The target was NrdR, a bacterial transcriptional repressor of ribonucleotide reductase genes. Its binding site was a largely helical surface, with nonpolar side chains bordered by charged ones, and it extended onto neighbouring strands and loops.

Target sequence: MRCPKCGATKSSVIDSRQAEEGNTIRRRRECDECQHRFTTYERVEERTLVVVKKDGTREQFSRDKIFNGIIRSAQKRPVSSDEINMVVNRIEQKLRGRNENEIQSEDIGSLVMEELAELDEITYVRFASVYRSFKDVSELESLLQQITQSSKKKKER

Starting binder sequence: GPYPYLLYDPPDPEEYIRLIRRFLRRFRRYARREGSRRLMRLYLDFAEFLGEVIAEIQRYRASQ

A model of the two together, with the target as the first chain:
Amino acid sequence: MRCPKCGATKSSVIDSRQAEEGNTIRRRRECDECQHRFTTYERVEERTLVVVKKDGTREQFSRDKIFNGIIRSAQKRPVSSDEINMVVNRIEQKLRGRNENEIQSEDIGSLVMEELAELDEITYVRFASVYRSFKDVSELESLLQQITQSSKKKKER
Amino acid sequence: GPYPYLLYDPPDPEEYIRLIRRFLRRFRRYARREGSRRLMRLYLDFAEFLGEVIAEIQRYRASQ
Repeated sequence: MRCPKCGATKSSVIDSRQAEEGNTIRRRRECDECQHRFTTYERVEERTLVVVKKDGTREQFSRDKIFNGIIRSAQKRPVSSDEINMVVNRIEQKLRGRNENEIQSEDIGSLVMEELAELDEITYVRFASVYRSFKDVSELESLLQQITQSSKKKKER
Repeated sequence: GPYPYLLYDPPDPEEYIRLIRRFLRRFRRYARREGSRRLMRLYLDFAEFLGEVIAEIQRYRASQ
């Protein structure tokens, strides 16, 4: 690590402390050449995930895009931000646990549908109706029948 | 496209809008045939939600 004052590459660690709930090591350093003191942070490098979209374009994986894709379908539903964040956490962990650098947006969508099916039926059907881009009305009718069969309770929203 | 990568940007937006509208017509008929207040409320919820999706598609196209 170069000294920000003189550019020398050798320094000594004076103090080390955990930060950010143990994910980062904060180190206080002193330059061996000019004795300038500065702070550095060390963290494990996370592997970059690339999302390949339906049109073939690529972009870096973003938790916020998963969250925003769900929140639209969850409007006016009894689904909290915390619940959505937990869904996103589980999806991200599943994706990062694969031995792959690129992931298809369709795989993310499928994981979201699996999670929403357990979270809120209306949110699930709303998401499916837009995400799957139904090419035939019969696919949407089949989805409605699944919801009717799985919801044996008289809960209406 | 105008949507997060979780939502589909249809290659033919007019055809997609027609499919959504056809689905809503069939859903309404199904809910009426069943005579279920629950299914009718679900239909009304979907009509509002998918109506907003259609409006977003149309606004995006108008800005091109």

Every structure and binding outcome described here was computed rather than measured.

The binder was a 64-residue minibinder that met the target with an N-terminal loop and two helices. The loop reached the strands around target V51 and E59, helix 1 lay along target V137, L140 and L144, and helix 2 covered target V125, R126 and V130. Each design added one substitution to the best design so far, which I call the reference, beginning with the starting binder.

With R26I, in helix 1, predicted binding was about unchanged relative to the reference. The arginine had rested against target V137 and formed a salt bridge with target E141, while isoleucine only grazed target L140 and L144. New contacts elsewhere, including binder L50 with target S129, may have offset the loss. R26 stayed.

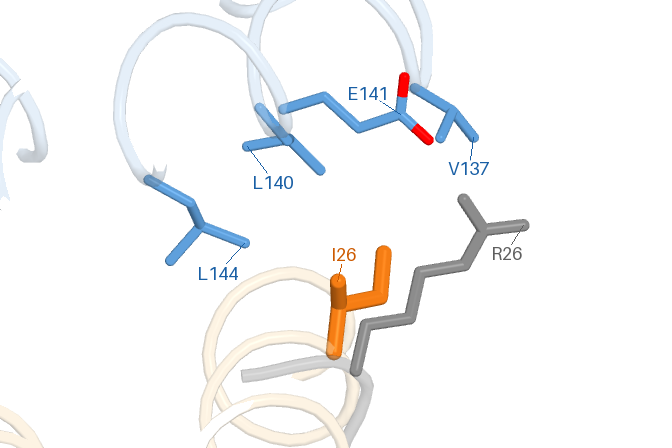
R26I near target V137, L140, E141 and L144, with the old side chain in gray, the new one in orange and target residues in blue. Each close-up shows one of several predicted models, with close polar atoms joined by dashes; the text follows the consensus of the predictions, so the two can differ.

The L19Y variant, also in helix 1, was predicted to bind about as well as the reference. Leucine had touched target K135, whereas tyrosine lay against target S133 and F134 and hydrogen bonded to the F134 backbone. Binder R38 meanwhile lost its hydrogen bond to target S151, so this may have been an even trade. L19 was kept.

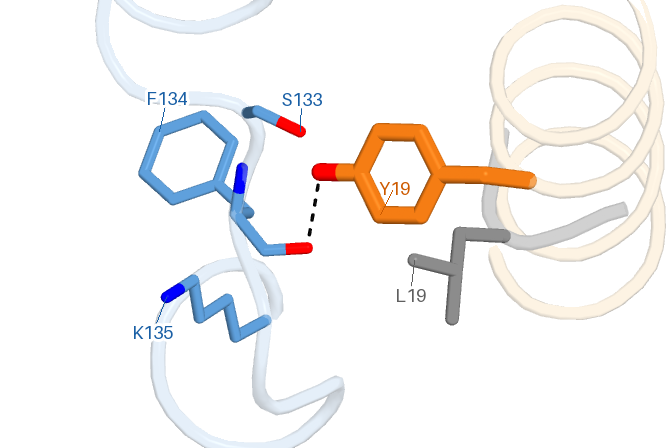
L19Y beside target S133, F134 and K135.

Introducing Y5G into the binder's loop left its predicted affinity essentially unchanged. Tyrosine had contacted target V51, K53, E59, K65, I66 and I108 and hydrogen bonded to the S62 backbone, while glycine merely brushed target R72 and V130. Binder L7 and Y8 picked up contacts, suggesting that the loop could rearrange to compensate. The substitution was not carried forward.

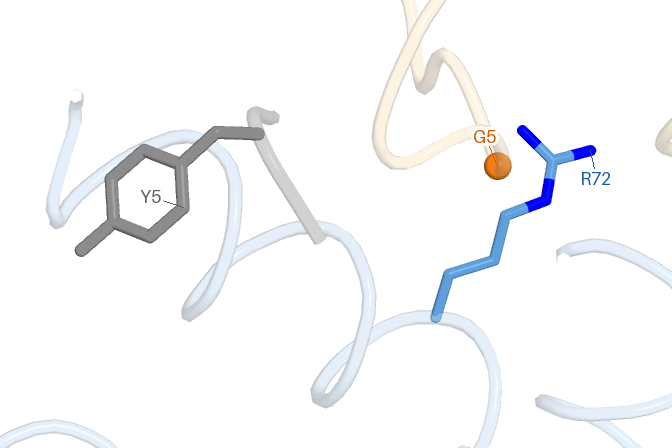
Y5G near target R72, with the old binder laid onto the new pose.

Y16H, in helix 1, improved predicted binding relative to the reference. Both side chains hydrogen bonded to the backbone of target V130, but histidine dropped the contact with target S133. The gains appeared in the binder's loop, where L6 met target Y131 and L7 met target K65 and I66. The smaller ring may have preserved the bond while giving the loop room to settle. This design became the reference.

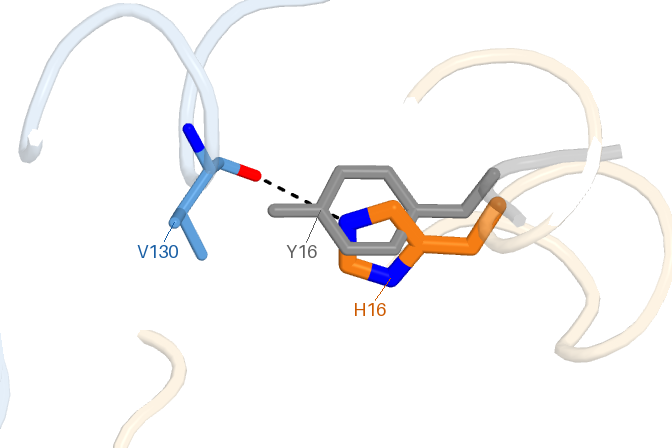
Y16H beside target V130, with the old binder laid onto the new pose.

The F46N variant, in helix 2, was predicted to bind the target far better. Phenylalanine had sat against target V125 and R126. Asparagine kept the V125 contact and hydrogen bonded to target S129, and binder F27 now reached V125 too. One reading is that the ring had been too bulky, and that a compact amide let the helices seat better while pairing with the serine. F46N joined Y16H in the reference.

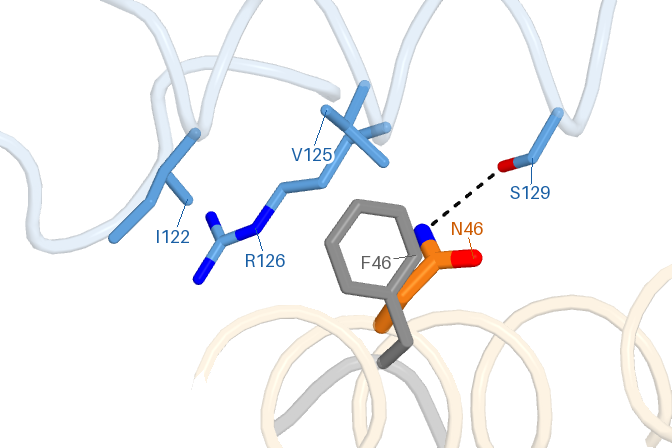
F46N among target I122, V125, R126 and S129.

Putting R38A into helix 2 left the modelled affinity about where it was. Arginine had formed a salt bridge with target E121 and had touched and hydrogen bonded to target S151. Alanine retained only a glancing contact with S151, so those polar interactions appeared dispensable in this background. The reference kept R38.

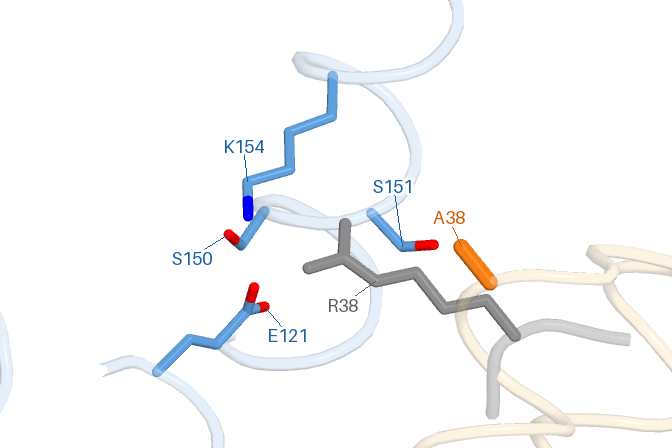
R38A near target E121, S150, S151 and K154.

With L6P, in the loop, computed binding improved over the reference. Leucine had leaned on target Y131 and bonded to it through its own backbone. Proline instead nestled against target G69, F127 and V130, although binder Y5 and L7 lost some contacts. Its compact ring restricts the backbone and plausibly suited this nonpolar patch. L6P was carried forward with Y16H and F46N.

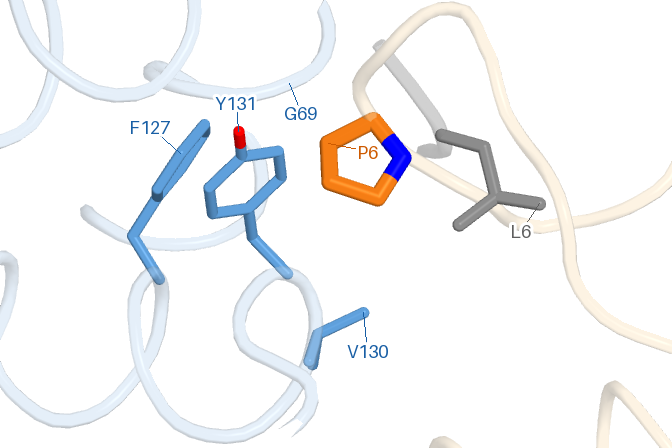
L6P among target G69, F127, V130 and Y131.

The R33H variant, in helix 1, was expected to bind about as well as the reference. Arginine's salt bridge with target E141 disappeared, and histidine found no consistent partner. Salt bridges open to water often contribute little, which may have been the case here. R33 was retained.

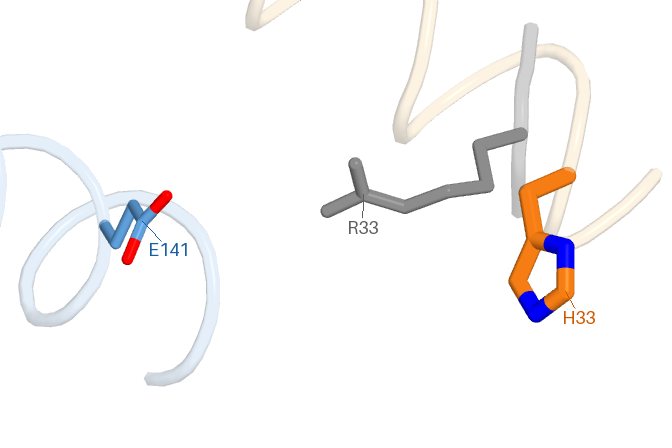
R33H near target E141.

Introducing R38S into helix 2 decreased the predicted affinity. Serine gave up the arginine's interactions with target E121 and S151 and hydrogen bonded to target K155, while binder P6 lost touch with target F127 and V130. Alanine had been tolerated here, albeit before L6P, so the missing salt bridge alone did not explain the result. R38 stayed.

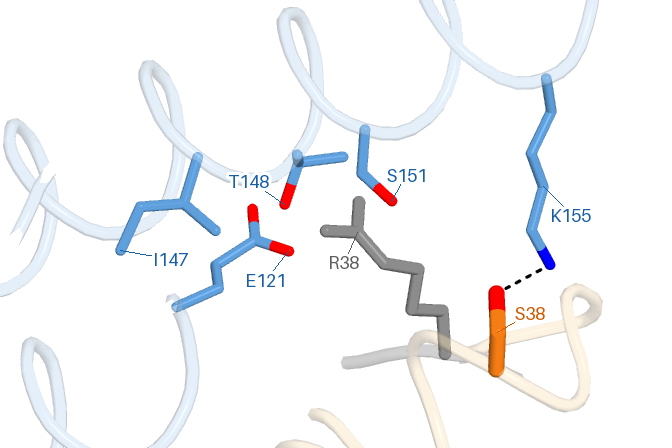
R38S with target E121, I147, T148, S151 and K155.

N46L, in helix 2, left predicted binding level with the reference. Leucine contacted target V125 and R126 but could not make asparagine's hydrogen bond to target S129. That bond was therefore apparently not essential. Since leucine and asparagine are similar in shape, the advantage over phenylalanine more likely came from size. N46 remained.

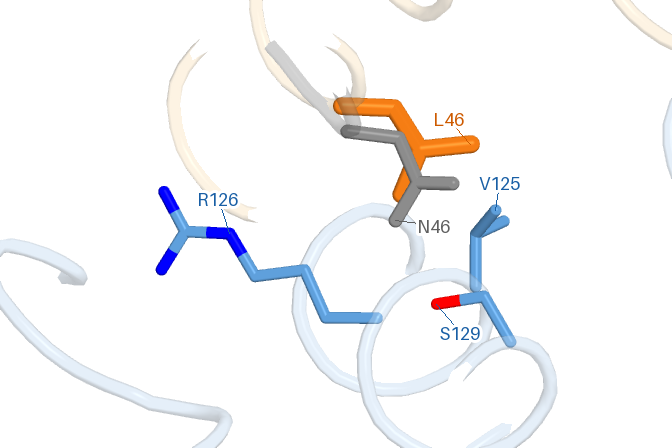
N46L beside target V125, R126 and S129.

The F49I variant, one turn further along helix 2, was predicted to bind far worse. Phenylalanine had spanned target S73, R126 and V130, whereas isoleucine reached only R126. Binder D45 also lost its salt bridge with target R126, and binder N46 its contact with target V125. The broad ring probably seated this stretch of helix in a way that a shorter, branched side chain could not. F49 was kept.

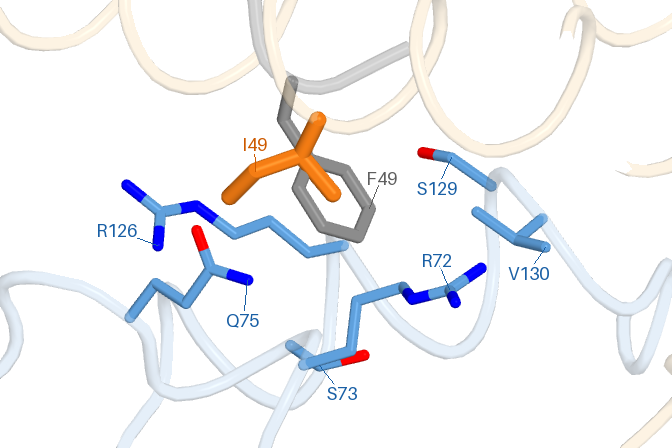
F49I among target R72, S73, Q75, R126, S129 and V130.

Placing E52R in helix 2 made little difference to the computed affinity. Glutamate had only skimmed target Q75, and arginine brought a positive charge close to target R126. Repulsion might have been expected, but a flexible side chain at the rim can be screened by water. The reference kept E52.

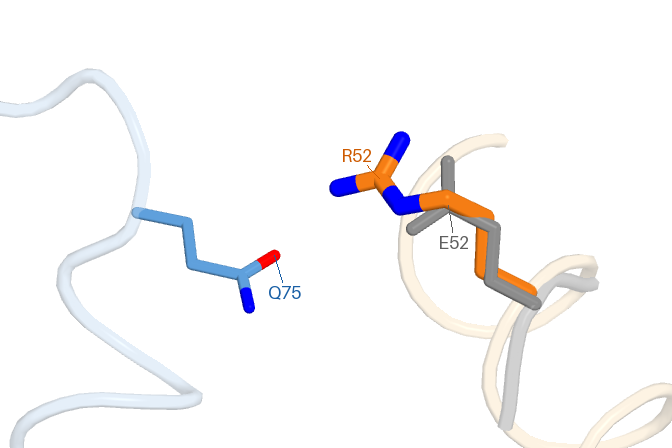
E52R near target Q75.

With N46Q, in helix 2, predicted binding weakened relative to the reference. Glutamine hydrogen bonded to target R126 in place of asparagine's contacts with target V125 and S129. It carries the same amide on a chain one carbon longer, so reach was the likely problem. That fitted the whole series, in which asparagine and leucine fared better than the longer glutamine or bulkier phenylalanine. N46 stayed.

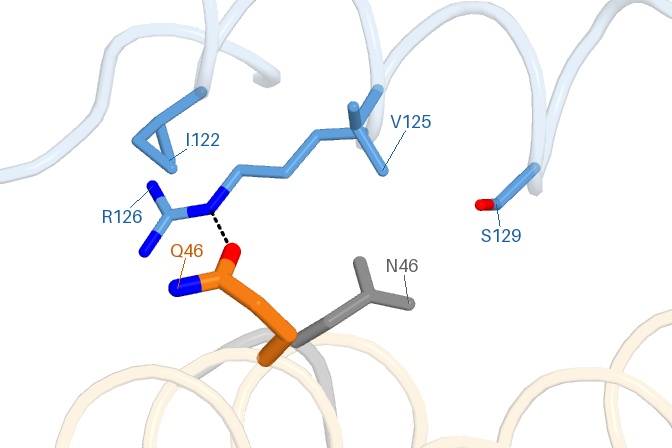
N46Q among target I122, V125, R126 and S129.

The V53E variant, in helix 2, was modelled as binding far worse. Glutamate kept valine's contact with target V130 and even added a salt bridge with target R72, while binder P6 lost its own contact with V130. The cost of stripping water from a carboxylate beside a nonpolar residue probably outweighed the new charge pair. V53 was retained.

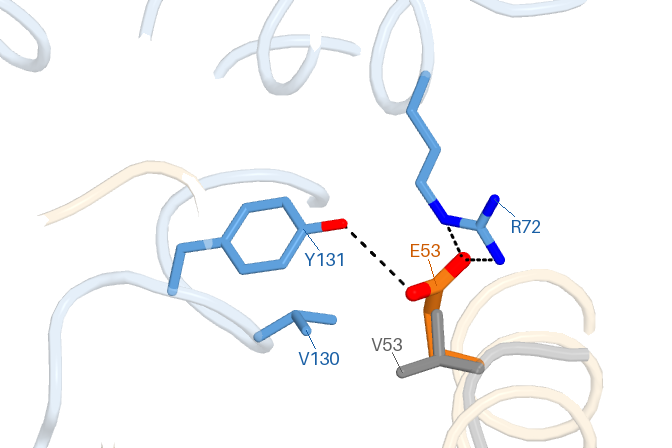
V53E beside target R72, V130 and Y131.

Introducing P6V into the loop left the predicted affinity about the same. Valine lost proline's contacts with target G69, F127 and V130 and only brushed target Y131, but binder Y5 gained contacts with target R72 and V130. Proline's ring was thus apparently not required, and the contacts did not show why valine matched it when leucine had not. P6 stayed.

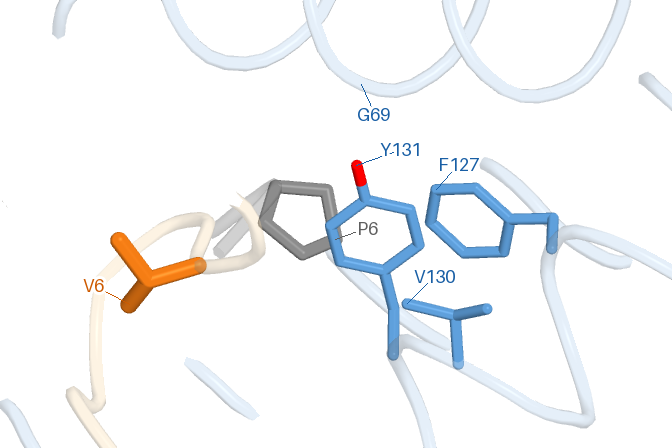
P6V with target G69, F127, V130 and Y131.

R33N, in helix 1, gave computed binding much like that of the reference. Asparagine lost the salt bridge with target E141 and made no lasting contact of its own. This echoed the histidine result and suggested that position 33 contributed little. The substitution was not adopted.

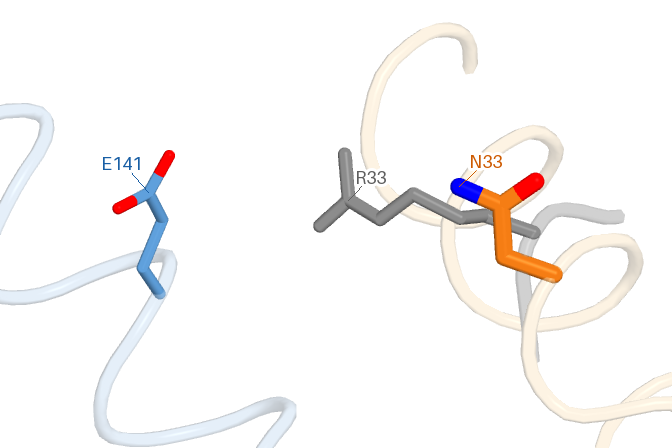
R33N near target E141.

The D9Q variant, in the loop, was predicted to bind about equally well. Aspartate had lain against target K53 and K54, hydrogen bonding to the K54 backbone and to target S105. Glutamine touched and bonded to K53 alone. A negative charge would seem to suit those lysines, but the loop's contacts shifted again and may have absorbed the change. D9 was kept.

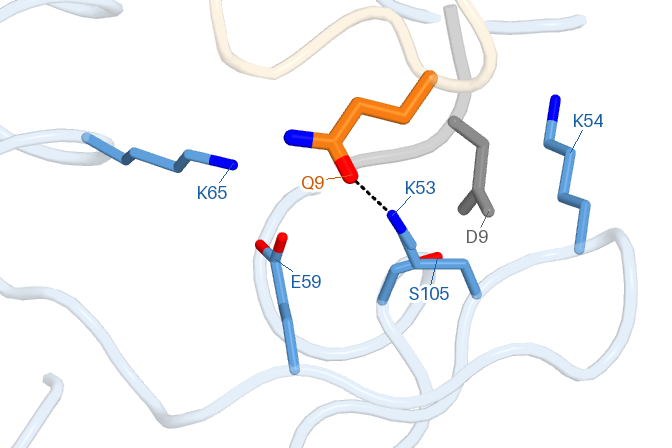
D9Q among target K53, K54, E59, K65 and S105.

The best design overall carried L6P, Y16H and F46N. It was predicted to bind far better than the starting binder, and its interface was modelled with confidence.

Final binder sequence: GPYPYPLYDPPDPEEHIRLIRRFLRRFRRYARREGSRRLMRLYLDNAEFLGEVIAEIQRYRASQ

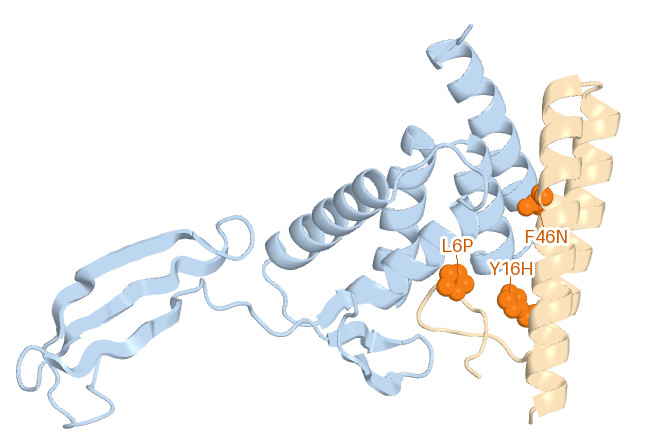
The whole final complex, with the target in pale blue, the binder in pale orange and the side chains that differ from the start as orange spheres.

For a binder to this site, the predictions favored above all a close fit between helix 2 and target V125, R126, S129 and V130. That meant a compact asparagine or leucine at binder position 46, a broad aromatic ring at 49 and a small nonpolar side chain at 53. They also favored histidine over tyrosine at 16, bonded to the target V130 backbone, and proline or valine at 6. Binder F23, F27 and Y30 covered the nonpolar surface around target L140 and L144, and binder D45 and E56 paired with target R126 and R72, though none of these was varied.

The predictions tolerated the substitutions tried at binder positions 5, 9, 19, 26, 33 and 52, and alanine but not serine at 38. They disfavored phenylalanine or glutamine at 46 and, most strongly, replacing the ring at 49 with isoleucine or placing a negative charge at 53, even one that formed a salt bridge.